The starting design is an antibody Fv directed at a Cro/CI family transcriptional regulator.

Target sequence: MKNRLKVLRAERDWTQAQLAEALQVSRQTVNAIEKGKFDPSLPLAFRAARLFGLPIEQIFSDDRADVGDDVDL

Starting design: VH: QVQLQESGPGLVKPSQTLSLTCSFSGFSLDTSDHGVGWIRQPSGKGLEWLAHILYLGLKTYNPSLKSRLTISKDTSKNQVSLKITSVTAADTAVYFCAHLNTEELSLDYWGQGTLVTVSS VL: DIQMTQSTSSLSASVGDRVTITCRASQSISGYLNWYQQKPGKAVKLLIYYASTLQSGVPSRFSGSGSGTDYTLTISSLQQEDFATYFCQQAFNGPFTFGQGTKLEIK

Co-folded model of the target and the binder:
């Protein structure tokens, strides 16, 4: 599962700790999700969508169709 | 019963700061279900999104105006304010505040708007 | 920025007509498209969100459709109170841009 948490957090000048507090998870969980080492639960993904005021698919993307829609440099 | 009402100065001189207040009832900004947005409409023209403020004071600005905009909230008064610095005649518009439903991603309730004229 | 285009700025119609207003996005917005109605002297009113979901209290003669980049608002039988300006808005990514508006006038 690809995600844009790091980008969205950085655009708002938030630390991982601040995002973790807002999402009600540990900073370690935020770090693991941002690095792609851990997929968020569905409830956590929806909390992120409401927090950022964005569609959930603007934050998390499904790998199912093609994982190579990667980097659109 | 969501209601919003804008208040502003009516007339502002060029180069000054325009200050607007949105007073609302029927919701609060203490959960992630709600936001407040600002939209403006110059006479005879379309709608321009300016900014949103969300839960925990999370803010998003229109990038083309970001350097001149400041949005803030006073949760105890159920108010959101918007400031636009260094105004010009191009900032003359009707200014609306609206409730953002963060589940629907829509501006589902709007104030009546307040006209601000920038003129010498 | 995602640009929203309403190619028709003004549309004339009669009471009872079926009216279709179009809106095109500069890139896919995955159905995150809202429709608003504006009348002079009144608050702007949400009609449709997420392309096709009717807002509570909005008459069923209003409907929305579309996907990807192309969206439409349809009024199935135009009423006197429907003469207004209609705006689309994308909610897919900031800035959350509006179309230029389509003014619906009495023929």
């Amino acid at each position: 599962m690809k995600n844009r948490l790091k980008v969205l957090r950085a655009e708002r000048d938030w630390t991982q700790a601040q995002l973790a507090e807002a999402l009600q998870v540990s900073r370690q969980t935020v770090n693991a999700i941002e690095k792609g080492k851990f997929d968020p639960s569905l409830p956590l993904a929806f909390r992120a969508a409401r927090l950022f005021g964005l569609p959930i698919e603007q934050i998390f993307s499904d790998d199912r169709a093609d994982v190579g829609d990667d980097v659109d440099l | 019963q969501v209601q919003l009402q804008e208040s502003g100065p009516g007339l502002v001189k060029p180069s000054q700061t325009l200050s607007l207040t949105c007073s609302f009832s029927g919701f609060s900004l203490d959960t992630s279900d709600h936001g407040v947005g600002w939209i403006r409409q110059p006479s005879g023209k379309g709608l321009e999104w300016l900014a949103h403020i969300l839960y925990l004071g999370l803010k998003t600005y229109n990038p083309s105006l970001k350097s001149r905009l400041t949005i803030s909230k006073d949760t105890s008064k159920n108010q959101v304010s918007l400031k636009i610095t260094s105004v010009t005649a191009a900032d003359t518009a009707v200014y609306f505040c609206a409730h953002l439903n963060t589940e629907e991603l829509s501006l589902d309730y709007w104030g009546q708007g307040t006209l601000v004229t920038v003129s010498s | 920025d995602i640009q929203m285009t309403q190619s028709t700025s003004s549309l004339s119609a009669s009471v009872g007509d079926r009216v279709t207003i179009t809106c095109r996005a500069s890139q896919s917005i995955s159905g995150y498209l809202n429709w608003y109605q504006q009348k002079p002297g009144k608050a702007v009113k949400l009609l449709i969100y997420y392309a096709s979901t009717l807002q509570s209290g909005v008459p069923s003669r209003f409907s929305g459709s579309g996907s990807g980049t192309d969206y439409t608002l349809t009024i199935s039988s135009l009423q006197q109170e429907d003469f207004a300006t209609y705006f689309c808005q994308q909610a897919f990514n900031g800035p959350f841009t509006f179309g230029q508006g389509t003014k619906l006038e009495i023929k």

Binder residues carry the prefix H: (heavy chain) or L: (light chain), and unprefixed residues belong to the target. Numbering is sequential along each chain and follows no antibody scheme. All structures and effects are computed, not measured experimentally.

In CDR-H2, H:L58 sits against R12, W14, L51 and F52, while H:L54 meets F52 and H:L56 meets A22. H:S32 and H:T102 both contact the helical residue R50, and H:L105 covers the target loop G53–P55. In the light chain, L:Y32 lies against P55 and hydrogen-bonds to E57, L:F92 engages Q58, and L:F96 touches target L54.

## Variant 1: H:L54->F and H:L58->E

With H:L54->F and H:L58->E in CDR-H2, the predicted affinity for the target falls sharply. No reliable bound structure is obtained, so the new contacts are unknown. A carboxylate probably suits the largely hydrophobic site of H:L58 poorly, but the bulkier ring at H:54 could also contribute.

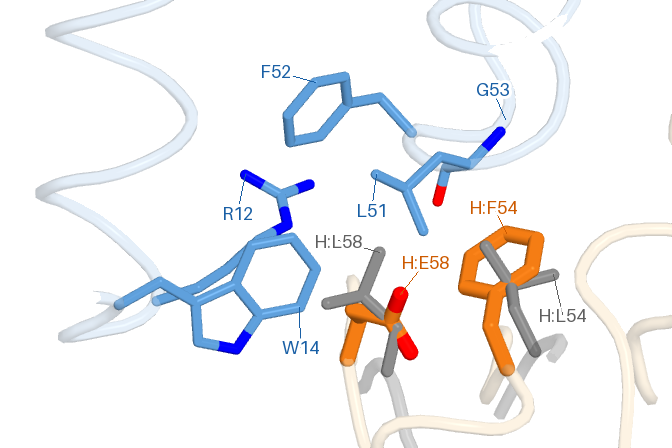
H:L54->F and H:L58->E near R12, W14, L51 and F52, with old side chains in gray, new ones in orange and target residues in blue. Each close-up shows one of several predicted models, with close polar atoms joined by dashes; the text follows the consensus of the predictions, so the two can differ.

## Variant 2: L:F92->W and L:G94->H

Compared with the baseline, the CDR-L3 variant carrying L:F92->W and L:G94->H is predicted to bind more tightly. Tryptophan keeps the backbone hydrogen bond to Q58 and extends its larger ring over P55 and E57. Where glycine has no stable contact, histidine hydrogen-bonds to R12 and the G53 backbone and rests on target L54.

Elsewhere, H:S32 and H:L54 reach L51 and H:L56 reaches E21, while H:L58 loses R12 and F52 and L:F96 loses target L54. Either mutation could supply the gain, and both enter the baseline.

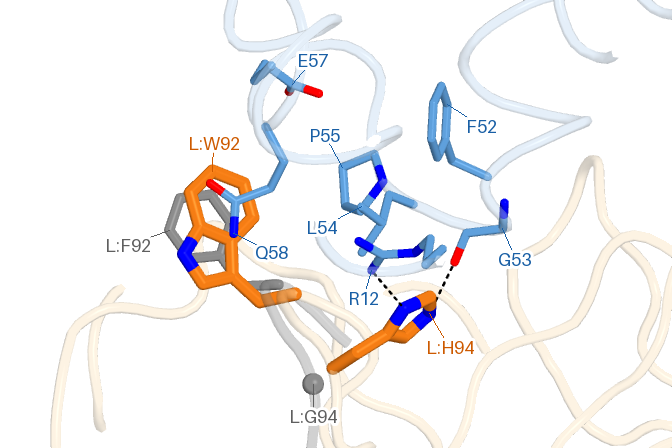
L:F92->W and L:G94->H beside R12, G53, L54, P55, E57 and Q58 of the target.

## Variant 3: H:T102->L

After H:T102->L in CDR-H3, the computed affinity is about the same. Threonine rests against R50, whereas leucine only grazes R50 and G53, and nearby loops exchange some contacts. The added hydrophobic bulk apparently finds nothing to fill, and the baseline keeps threonine.

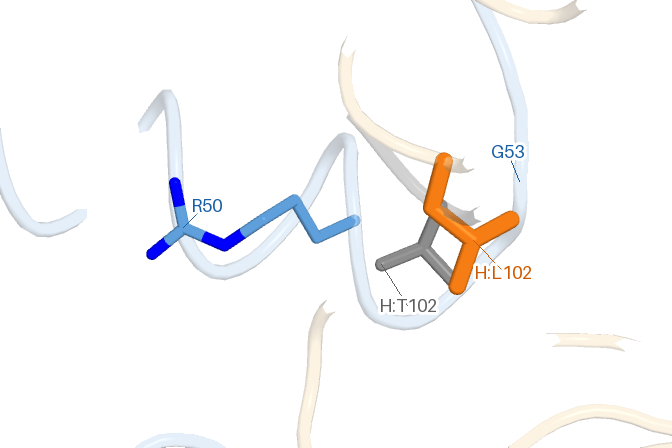
H:T102->L with target residues R50 and G53.

## Variant 4: L:W92->Y and L:N93->Y

The paired mutations L:W92->Y and L:N93->Y reduce the predicted affinity. L:Y92 retains the Q58 interactions but gives up P55 and E57. L:Y93 replaces marginal contacts to target L54 and Q58 with packing and a hydrogen bond to R4. The new contact plausibly fails to make up for the lost indole surface, although the two effects are not separated. Neither mutation is kept.

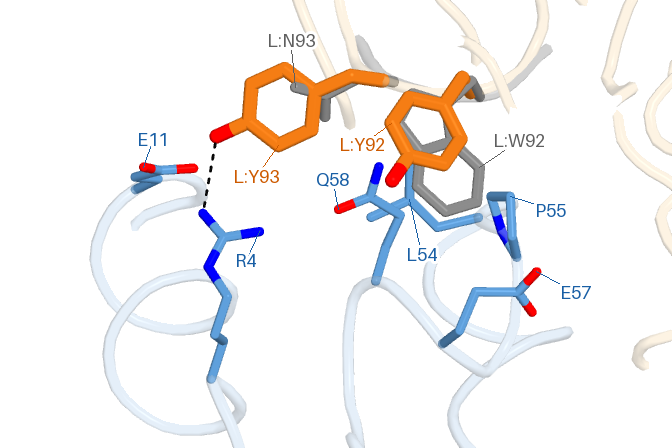
L:W92->Y and L:N93->Y near target residues R4, P55, E57 and Q58.

## Variant 5: L:W92->N

Carrying L:W92->N, the binder is expected to attach less firmly. Asparagine still touches Q58 but loses both the backbone hydrogen bond to it and the packing against P55 and E57. This single mutation supports the inference that the loop-to-helix junction of the target suits a broad aromatic side chain. Tryptophan stays.

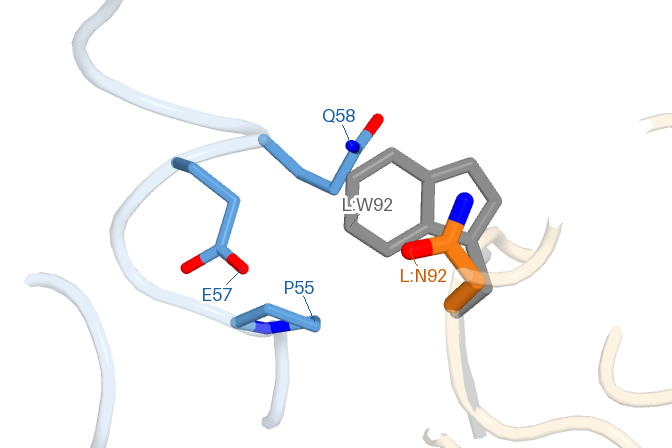
L:W92->N beside target residues P55, E57 and Q58.

## Variant 6: L:Y32->F

With L:Y32->F in CDR-L1, the modelled affinity falls. The ring remains on P55, but removing the hydroxyl eliminates the hydrogen bond and packing with E57. A donor for this carboxylate appears to matter, and a new contact between L:N93 and Q58 does not compensate. Tyrosine is retained.

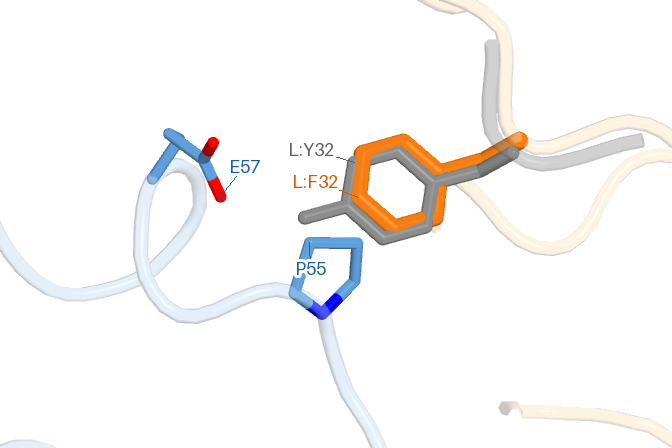
L:Y32->F with target residues P55 and E57.

## Variant 7: H:L56->T

Against the baseline, the H:L56->T variant is predicted to bind more weakly. Leucine lies along E21 and A22 on one target helix, whereas the shorter threonine contacts L51 on another. H:S32, H:L54 and H:Y55 all lose L51.

The decline comes despite a new salt bridge from H:D33 to R50 and restored H:L58 contacts with R12 and F52, which suggests that reaching E21 and A22 is valuable. The mutation is dropped.

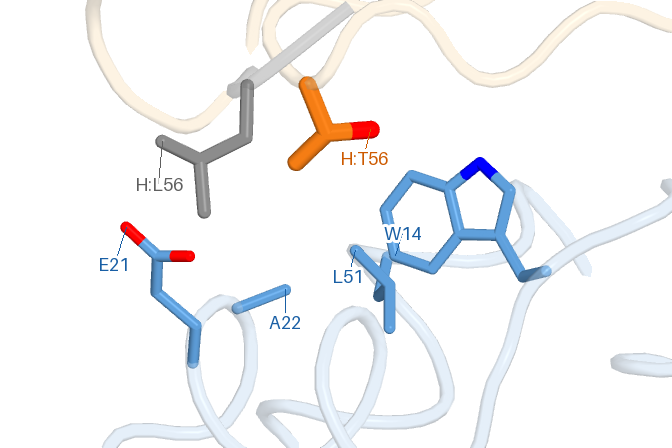
H:L56->T among target residues W14, E21, A22 and L51.

## Variant 8: H:S32->I

After H:S32->I in CDR-H1, the predicted affinity is higher. The baseline serine touches L51, while isoleucine lies against R47 and R50. Arginine has a long aliphatic stem, and a branched hydrocarbon probably covers these neighboring stems better than a small polar group can. H:L58 also gains Q18, and H:L54 slips away from L51. H:I32 joins the baseline.

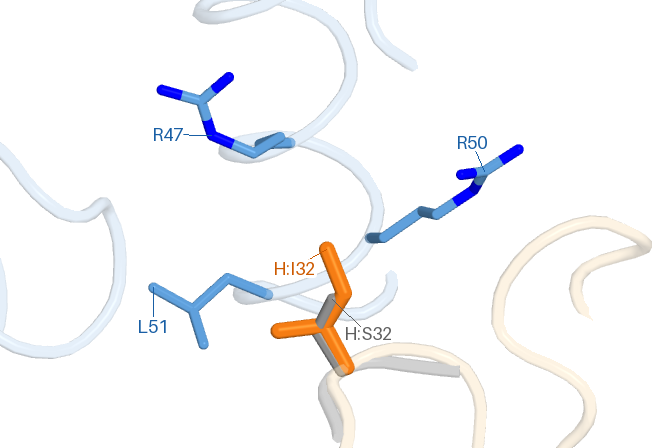
H:S32->I beside target residues R47, R50 and L51.

## Variant 9: H:L54->Q and H:L105->F

Together, H:L54->Q and H:L105->F lower the computed affinity. H:L54 only skims R50–G53, whereas glutamine hydrogen-bonds to the backbone of R50 and L51. In CDR-H3, phenylalanine keeps the leucine's contacts with G53–P55 and adds A49.

However, L:H94 loses its hydrogen bond to the G53 backbone. The larger ring may disturb the loop surface shared by the two chains, but neither mutation is tested alone. Both are discarded.

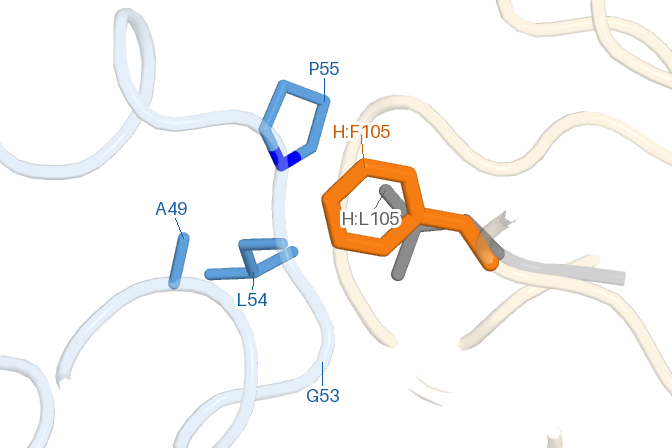
H:L105->F with target residues A49, G53, L54 and P55.

## Variant 10: H:I32->Q

Carrying H:I32->Q, the binder is predicted to hold the target less firmly. Glutamine contacts R47 and R50 just as isoleucine does, so the contacts do not explain the difference. Since serine also fares worse than isoleucine, a preference for a nonpolar side chain is plausible. The baseline is unchanged.

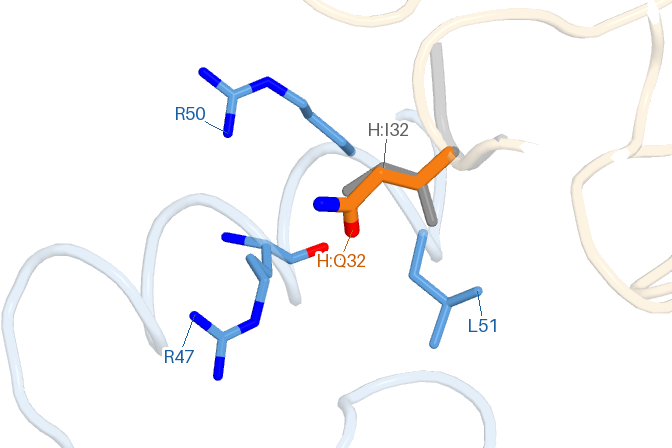
H:I32->Q near target residues R47, R50 and L51.

## Variant 11: H:L56->R

With H:L56->R, the predicted affinity stays roughly level. Arginine preserves the packing against E21 and A22 and adds a salt bridge to E21, while H:L58 loses Q18. The cost of desolvating the charges may cancel the benefit of pairing them. Taken with the threonine result, this suggests that reach matters more than charge here. Leucine remains in the baseline.

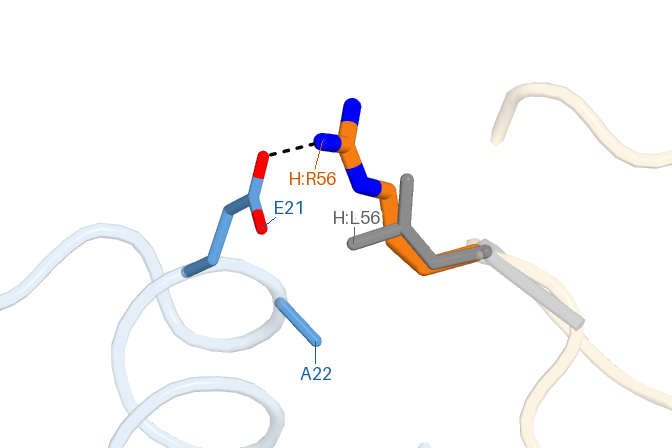
H:L56->R beside target residues E21 and A22.

## Variant 12: H:Y55->L and L:Y32->D

Relative to the baseline, the variant with H:Y55->L and L:Y32->D is expected to bind far more weakly. The complex cannot be modelled with confidence, so only the original contacts are known: H:Y55 with A22 and L51, and L:Y32 with P55 and E57. Aspartate would remove the ring and donor at L:32 and place a negative charge near E57, though losing the heavy-chain ring may matter too. Both tyrosines are kept.

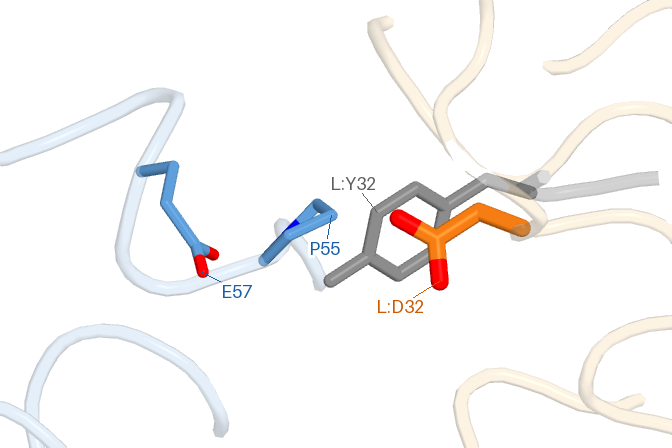
L:Y32->D with target residues P55 and E57.

## Variant 13: H:L54->T

After H:L54->T, the modelled affinity is higher. A leucine in only loose contact with R50–G53 gives way to a threonine that hydrogen-bonds to the L51 backbone. Around it, H:H52 gains a hydrogen bond to the F52 backbone, H:I32 reaches L51 and H:L56 reaches W14. The H:L58 contact with Q18, the H:K59 backbone bond to W14 and the H:K66 salt bridge to D13 are lost.

A small polar residue probably satisfies exposed backbone at the helix end while letting its neighbors settle. Glutamine also bonds here, but it is longer and appears only alongside H:L105->F. H:T54 is carried forward.

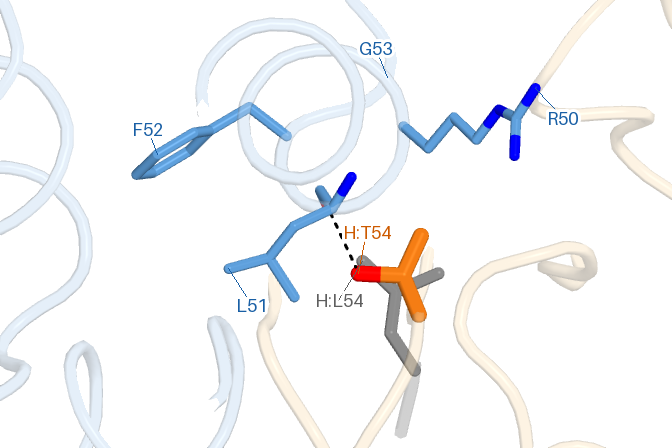
H:L54->T next to target residues R50, L51, F52 and G53.

## Variant 14: H:L58->I and L:F96->N

The combination of H:L58->I and L:F96->N greatly reduces the predicted affinity. Isoleucine retains R12, W14, L51 and F52, while L:96 goes from brushing G53 to having no stable contact. L:H94 loses its hydrogen bond to R12, H:I32 loses L51 and L:N93 loses Q58. Altered branching at H:58, weaker support for CDR-L3, or both may be responsible. Neither mutation is adopted.

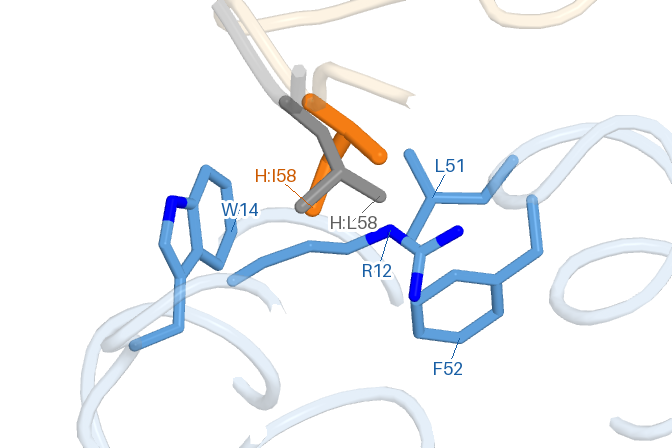
H:L58->I among target residues R12, W14, L51 and F52.

## Variant 15: H:L58->V

Carrying H:L58->V, the binder is expected to attach much less firmly. Valine touches the same target residues as leucine, but the surrounding loop changes: H:H52 loses its bond to the F52 backbone, H:Y55 loses A22 and H:L56 loses W14. New contacts from H:K59 to R12 and from H:E103 to R50 do not compensate. The shorter, beta-branched side chain probably fills the site poorly and shifts CDR-H2. Leucine is retained.

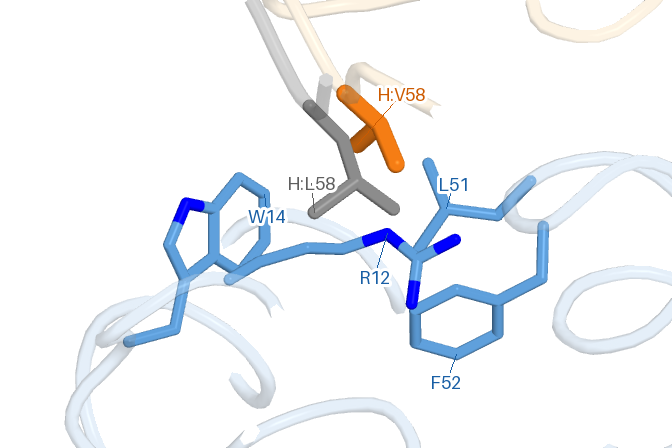
H:L58->V with target residues R12, W14, L51 and F52.

## Final design and target preferences

The best design overall is variant 13, which combines H:S32->I, H:L54->T, L:F92->W and L:G94->H. Its predicted binding is far stronger than that of the starting design, and its interface is modelled with confidence.

Final design: VH: QVQLQESGPGLVKPSQTLSLTCSFSGFSLDTIDHGVGWIRQPSGKGLEWLAHITYLGLKTYNPSLKSRLTISKDTSKNQVSLKITSVTAADTAVYFCAHLNTEELSLDYWGQGTLVTVSS VL: DIQMTQSTSSLSASVGDRVTITCRASQSISGYLNWYQQKPGKAVKLLIYYASTLQSGVPSRFSGSGSGTDYTLTISSLQQEDFATYFCQQAWNHPFTFGQGTKLEIK

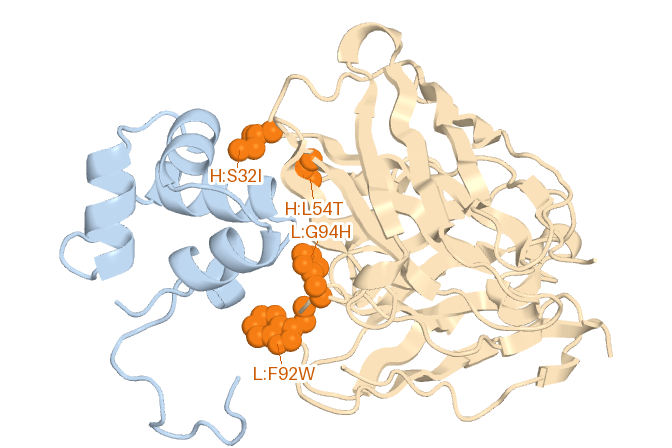
The whole final complex, with the target in pale blue, the binder in pale orange and side chains that differ from the start as orange spheres.

On the heavy chain, the predictions favor leucine at H:58 in the site formed by R12, W14, L51 and F52. Around it, they favor a small hydrogen-bonding residue at H:54 for the L51 backbone, a side chain at H:56 long enough to reach E21 and A22, and a nonpolar residue at H:32 against R47 and R50. On the light chain, they favor tyrosine at L:32 with its hydroxyl on E57, and tryptophan at L:92 across P55, E57 and Q58. Histidine at L:94, bridging R12 and G53, is favored in combination with that tryptophan.

The predictions argue against valine at H:58, threonine at H:56, serine or glutamine at H:32, phenylalanine at L:32 and smaller side chains at L:92. Acidic residues at H:58 or L:32, isoleucine at H:58 and phenylalanine at H:105 also look unfavorable, although that evidence comes only from paired mutations. Extra bulk at H:102 and a salt bridge from H:56 bring no clear predicted gain.